A proline sat where a loop ran into a helix on the target, an IFT81 calponin homology domain-containing protein from ants (Formicidae). Around it lay a site that mixed hydrophobic side chains with arginines and acidic residues.

The target sequence: MSENVKFIVTEINKLLGRNYNLIGFNALSPEDLLQILCNVLMKIQQQDDANARLDSPEEISIYILTTLRILNYQPDVDPITFRQGLVRGEIEIIHPILTWLLTHIDVVRKRAYLSRFLVKVTFRI

The starting design, a 70-residue, three-helix minibinder: SEEEVEAQLRAMSRAQLERLLAAEKELLENERAHLASIPPEDTKRYKFTVSYIAFIEAMIARIEELLAEQ

In silico complex, binder last:
């Protein structure tokens, strides 16, 4: 398989405190893989894991889509195809997202932080 | 497919549909803001975003119809 999947596993284990090997990661179900992506995004945003409140792939996928827009991720496919691939937990949709996030983790963390700050400033509390 | 999406929506409880509706509306606002940020020369991204906004609007309308049936 590719060095890309080895990179993903190494960085996922660091970020989420997991202990996957390559075989175990490749055996994840589509639903597990989608949940991993959700957990990565929550970690980047420094949020508690709220997986119990998101009951369906559709709800998880909308959270991911909203967050990726804030982070300025640009998929190579049309957005309707992209959204359906997320809902289905497709490797060809999810692995590029994980690679992008993990490759650019420091920049992505800064953008996540600034988006929270800018939203608070613009609310005129 | 449209049939798969319809079946998923009909399987949801009222509470699930209400949460999804709120999430879809937030996504719509983010996509509208994104559309405004697309450089004028990027016609491919512009067209894709317009189509996607229409798709999200149709989802919102369908969810609202299902909530009204309950």
């Amino acid at each position: 398989m590719s060095e890309n999947v080895k990179f993903i596993v190494t960085e996922i284990n660091k970020l989420l405190g997991r202990n996957y090997n390559l075989i175990g990661f490749n055996a994840l179900s589509p639903e597990d893989l989608l949940q991993i992506l959700c957990n990565v995004l929550m970690k980047i945003q420094q949020q508690d894991d709220a997986n119990a409140r998101l009951d369906s792939p559709e709800e998880i996928s909308i959270y991911i889509l909203t967050t990726l827009r804030i982070l300025n991720y640009q998929p190579d496919v049309d957005p309707i195809t992209f959204r359906q691939g997320l809902v289905r937990g497709e490797i060809e949709i999810i692995h590029p997202i994980l690679t992008w996030l993990l490759t650019h983790i420091d920049v992505v963390r800064k953008r996540a932080y600034l988006s929270r700050f800018l939203v608070k400033v613009t609310f005129r509390i | 497919s449209e049939e798969e999406v319809e079946a998923q929506l009909r399987a949801m409880s009222r509470a699930q549909l209400e949460r999804l509706l709120a999430a879809e509306k937030e996504l719509l606002e983010n996509e509208r803001a994104h559309l405004a940020s697309i450089p004028p020369e990027d016609t491919k991204r512009y067209k894709f975003t317009v189509s996607y906004i229409a798709f999200i609007e149709a989802m919102i309308a369908r969810i609202e119809e299902l909530l009204a049936e309950q």

Every structure and every change in binding described here was computed, and none was measured.

The first mutant was Tyr52Phe/Ile56Trp, under which predicted binding was far worse. On the binder's third helix, Tyr52 had rested against that proline, the target's Pro79, while Ile56 grazed target Arg83. The mutant could not be placed reliably, so either the lost hydroxyl or the added bulk might have been responsible. The starting design remained the current lead.

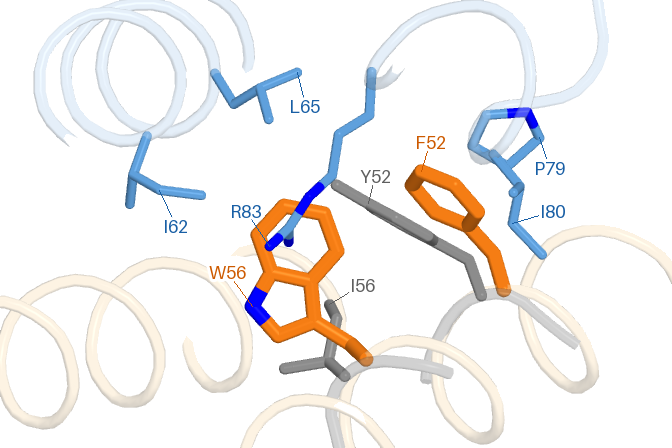
Tyr52Phe/Ile56Trp is overlaid on the earlier pose, with old side chains in gray, new ones in orange and target residues, including Pro79 and Arg83, in blue. Throughout, dashed lines are the polar contacts of just the one model drawn; the text goes by what most predictions agree on, which may be fewer bonds.

What Gln8Arg/Glu24Val did was sharply reduce predicted binding. The binder's Gln8 had touched target Glu58, and its Glu24 had formed a salt bridge with target Arg83. Valine cannot pair with a charge, a plausible cause, though no dependable complex emerged to confirm it.

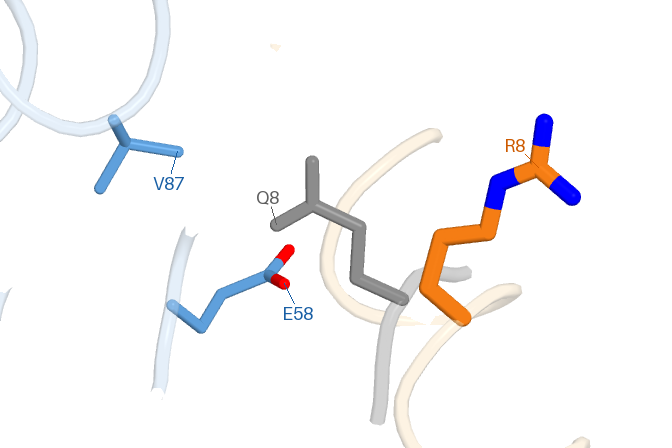
Gln8Arg is overlaid on the earlier pose beside target Glu58 and Val87.

For Val5Thr/Gln8Leu, modelled affinity declined steeply. Val5 had brushed the target's Gln84, and Gln8 had offered a polar neighbor to its Glu58. Leucine may have suited that acid poorly, but the mutant's placement was too uncertain to tell.

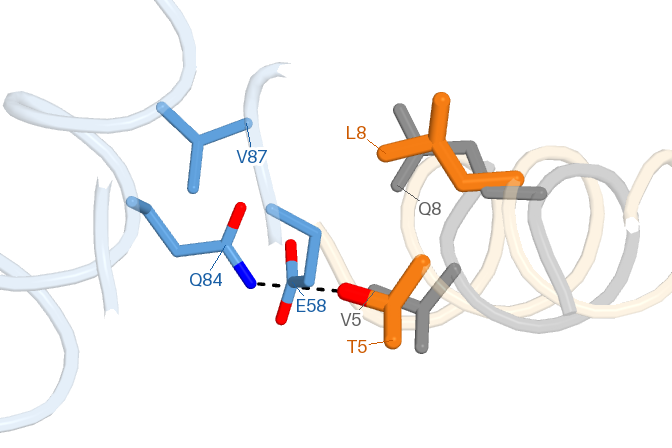
Val5Thr/Gln8Leu appears with target Glu58, Gln84 and Val87.

Where Ser51Val/Met59Glu was made, predicted affinity fell a long way, and no clear binding mode remained. Ser51 had lacked a steady partner and Met59 had only skimmed target Arg83, so the contacts did not explain the loss.

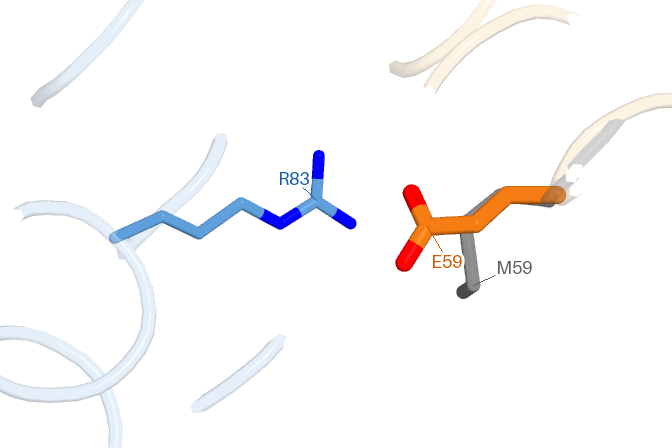
Met59Glu is superimposed on the earlier pose near target Arg83.

Ala54Pro/Phe55Tyr was computed to enhance affinity, and it became the current lead. Tyr55 lay against the target's Ile80 and Arg83 as phenylalanine had, its hydroxyl perhaps suiting that partly polar surface. Pro54, a residue that usually strains a helix, made no lasting target contact. Elsewhere, binder Leu27 reached target Ile62, and binder Lys44 gained a salt bridge to target Asp76. Neither mutation could be credited alone.

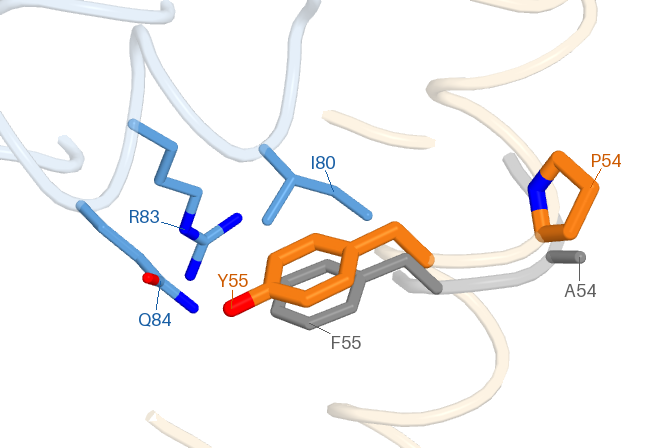
Ala54Pro/Phe55Tyr is shown with target Ile80, Arg83 and Gln84.

Under Gln8Glu/Arg45Phe, predicted binding was much worse, with no trustworthy complex. Gln8 had hydrogen-bonded to target Glu58, and Arg45 to target Asn72 and Gln74, despite the like charge of target Arg69 nearby. Glutamate probably repelled Glu58, and a phenylalanine side chain could not replace arginine's hydrogen bonds.

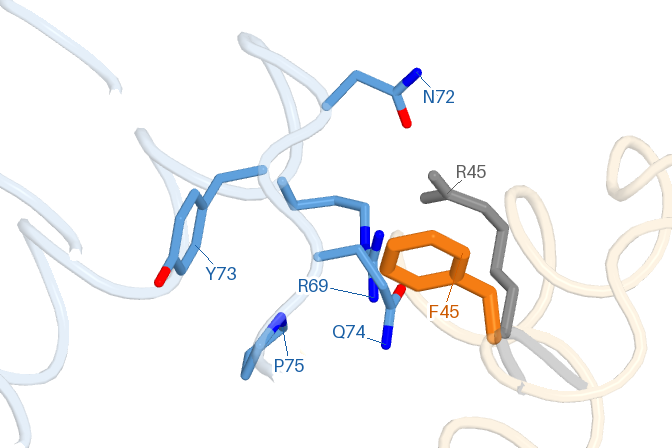
Arg45Phe is overlaid on the earlier pose near target Arg69, Asn72 and Gln74.

His34Phe/Phe48Trp boosted predicted binding and was carried forward. Phe34 stayed against target Arg69, without histidine's hydrogen bond. Trp48 covered the target's Pro75, Asp78, Pro79 and Phe82 as before, reached Arg69 and Gln74, and hydrogen-bonded to the backbone of Val77. Its ring NH, which phenylalanine lacks, may have helped, though the mutations were not separated. The binder's Arg45 and Thr49 also gained hydrogen bonds to the target's Asn72 backbone and Arg69, respectively, while binder Leu27 lost its packing.

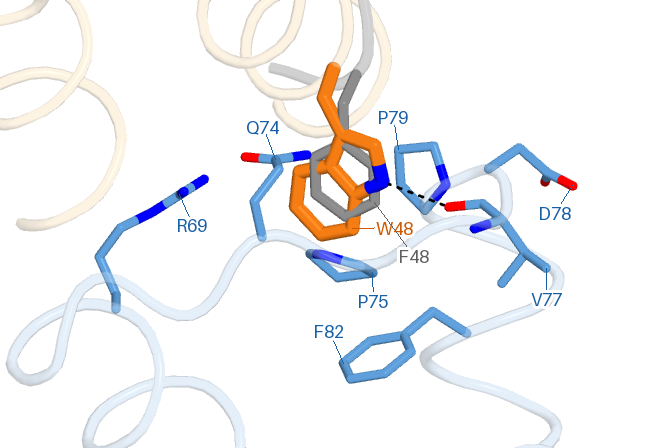
Phe48Trp is shown among target Pro75, Val77, Asp78, Pro79 and Phe82.

For Glu31Tyr/Tyr52Trp, expected affinity dropped heavily, and the binder's position became uncertain. Tyrosine could not keep Glu31's salt bridge to target Arg69, and tryptophan may have been too large for Tyr52's place against target Pro79.

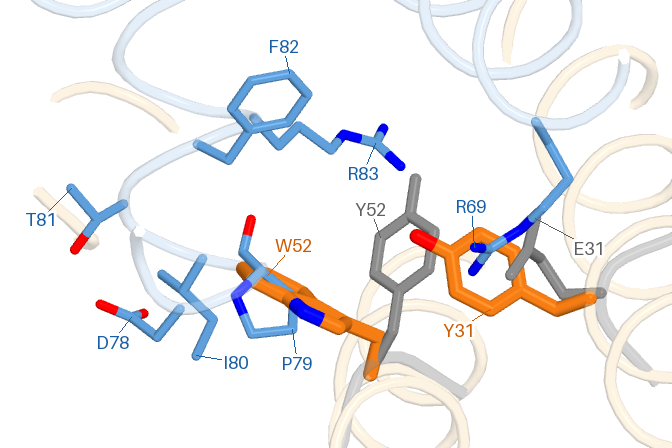
Glu31Tyr/Tyr52Trp is laid over the earlier pose with target Arg69, Pro79 and Arg83.

Where Leu20Glu/Tyr55Phe was made, modelled affinity declined. Leu20 had grazed the target's Glu58 and Ile62, and Glu20 sat loosely by these and by Glu59 and Arg83, possibly an unwelcome acid among acids. Phe55 still met target Ile80 and Arg83, and binder Tyr52 gained contact with Arg83, but removing the hydroxyl at 55 may also have cost something.

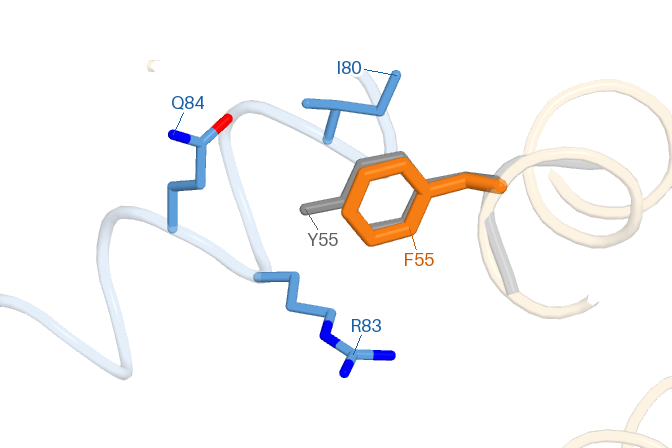
Tyr55Phe appears beside target Ile80, Arg83 and Gln84.

Tyr52Ser/Ile56Arg was predicted to reduce affinity greatly, and it gave no convincing complex. Serine removed the ring that had covered target Pro79, while arginine put a positive charge where Ile56 had skimmed target Arg83. Either could have done the damage.

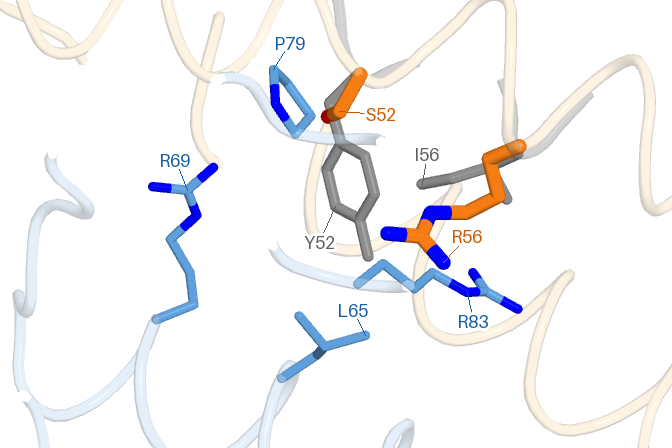
Tyr52Ser/Ile56Arg is superimposed on the earlier pose near target Leu65, Pro79 and Arg83.

Under Gln8Arg/Glu24Asp, predicted binding was better, making this the current lead. Gln8 had by then only brushed the target's Glu58 and Val87, whereas Arg8 formed a salt bridge with the first and leaned on the second. Asp24 kept glutamate's contact with target Ile62 and its bridge to target Arg83. Binder Leu27 regained target Ile62, and binder Tyr52 reached target Leu65. The contrast with Gln8Arg/Glu24Val suggested that the acid at 24 mattered, although the lead had also changed in between.

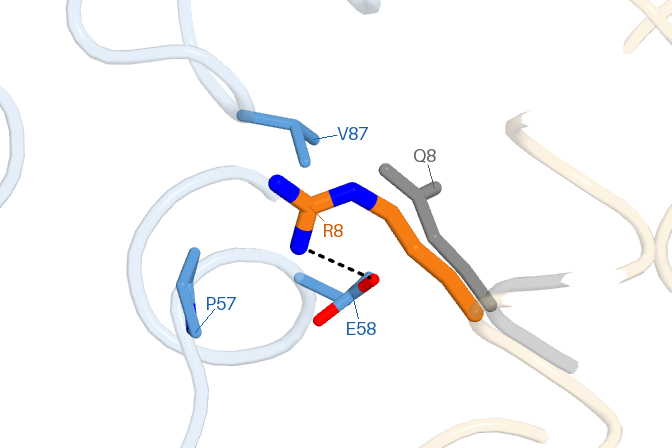
Gln8Arg is shown with target Pro57, Glu58 and Val87.

What Ala23Leu/Leu27Ser did, basically, was leave predicted binding as it was, and the lead stood. Leu23 added target Glu59 to alanine's contact with Ile62, while Ser27 let go of Ile62 and only grazed target Thr66. Gains elsewhere, including a hydrogen bond from binder Gln16 to target Asp55, may have offset binder Arg45's lost hold on target Asn72 and Gln74.

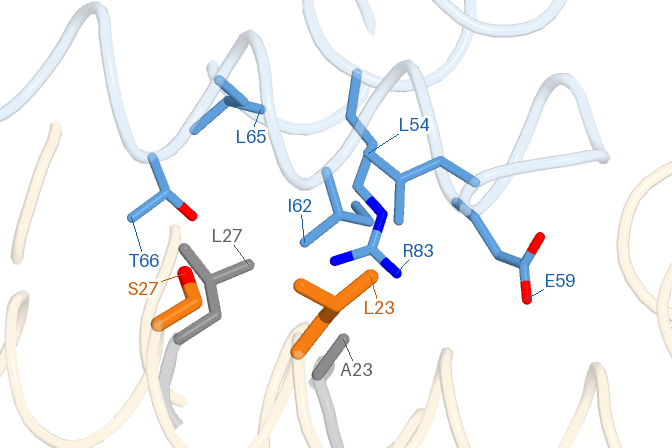
Ala23Leu/Leu27Ser appears with target Glu59, Ile62 and Thr66.

For Asn30Phe/Ser51Glu, computed affinity held about steady, and neither mutation was kept. Both old side chains had scarcely reached the target. Phe30 now spread over the target's Thr66, Arg69 and Ile70, and Glu51 met its Pro79. However, Glu51 also approached the negative Asp78, and binder Leu20 lost target Ile62, perhaps cancelling the gains.

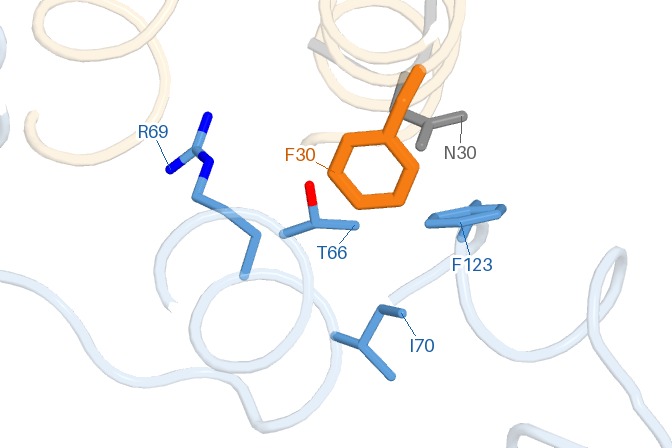
Asn30Phe is shown beside target Thr66, Arg69 and Ile70.

Where Trp48Phe/Tyr52Gln was made, predicted affinity plunged, leaving no reliable placement. Phenylalanine could not supply Trp48's hydrogen bond to target Val77, and glutamine removed the ring lying on target Leu65 and Pro79. Earlier leads had managed with Phe48, which cast more suspicion on Gln52.

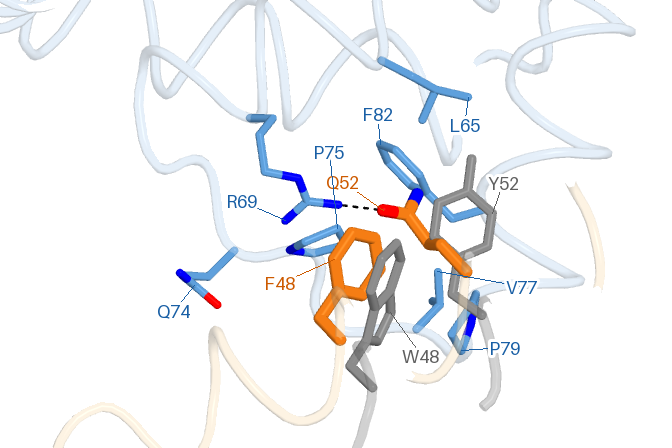
Trp48Phe/Tyr52Gln appears among target Leu65, Val77, Pro79 and Phe82.

Met12Lys/Phe34Tyr was roughly neutral for modelled affinity and was not adopted. Lys12 kept methionine's contact with target Glu58 and added a salt bridge, while Tyr34 rested on target Arg69 as phenylalanine had. With binder Arg8 already paired to Glu58, another positive charge may have had little to add.

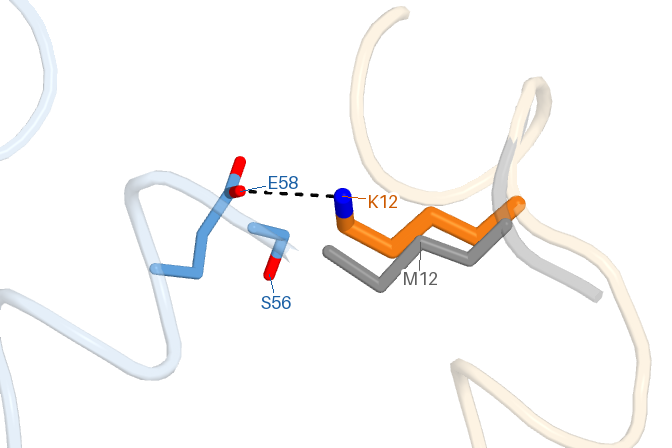
Met12Lys is shown near target Ser56 and Glu58.

Under Lys44Glu/Trp48Phe, expected binding was far worse, and the complex was poorly defined. Lys44 had touched the target's Gln74 and paired with its Asp76, so reversing the charge probably turned attraction into repulsion. Losing tryptophan's hydrogen bond to the same target loop may have compounded it.

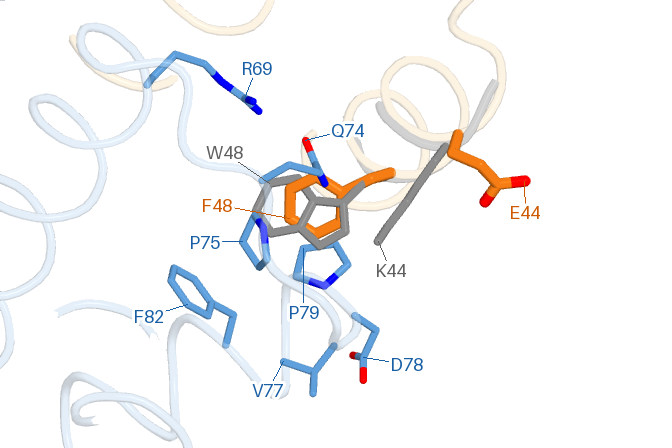
Lys44Glu/Trp48Phe is overlaid on the earlier pose with target Gln74, Val77 and Pro79.

Asn30Gln/Trp48Tyr left predicted binding much as it was, so the lead did not change. Tyr48 retained the target's Pro75, Asp78 and Pro79 but gave up Phe82 and the bond to Val77. Where Asn30 had only grazed target Thr66, the longer Gln30 hydrogen-bonded to its backbone and pressed against both it and Arg69, possibly compensating.

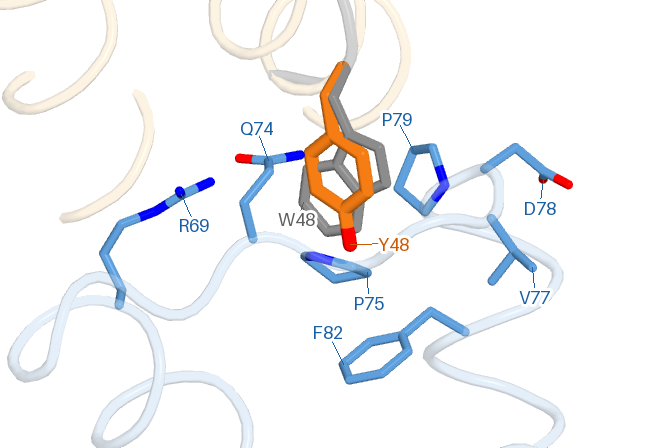
Trp48Tyr appears with target Pro75, Val77, Asp78, Pro79 and Phe82.

The best design overall carried Gln8Arg/Glu24Asp/His34Phe/Phe48Trp/Ala54Pro/Phe55Tyr. It was predicted to bind far better than the start, with a confidently modelled interface.

Its sequence: SEEEVEARLRAMSRAQLERLLAADKELLENERAFLASIPPEDTKRYKWTVSYIPYIEAMIARIEELLAEQ

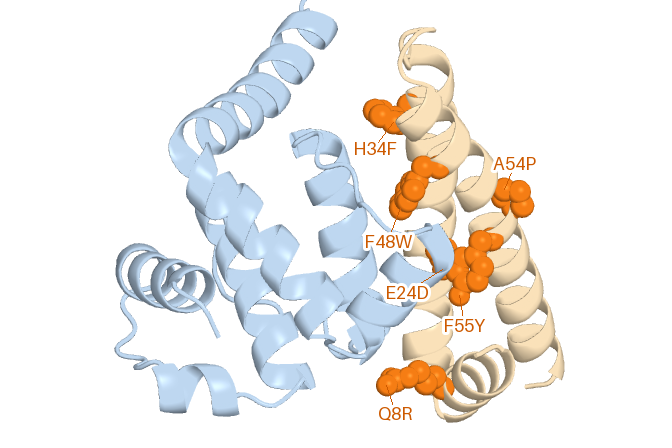
The whole final complex shows the target in pale blue and the binder in pale orange, with side chains that differ from the start as orange spheres.

Against this target, the predictions favored aromatic side chains along the binder's third helix: tryptophan at 48 against the target's Pro75, Pro79 and Val77 backbone, tyrosine at 52 on its Leu65 and Pro79, and tyrosine at 55 on its Ile80 and Arg83. Tyrosine appeared tolerable at 48, but every mutant that replaced Tyr52 fared far worse, always with a second mutation present. On the second helix, hydrophobic residues at 20, 23 and 27 covered target Ile62, and a ring at 34 lay on target Arg69.

Around this patch, the predictions favored complementary charges. The binder's Arg8 faced target Glu58, its Lys44 faced Asp76, and its acids at 24 and 31 faced Arg83 and Arg69. Its Glu4 bridged to target Arg88 and its Arg19 to target Asp55 and Glu59, though neither was varied. The changes to avoid, as far as paired mutations could show, were breaking such salt bridges, replacing Tyr52, and putting acids beside the target's Glu58 or Asp76.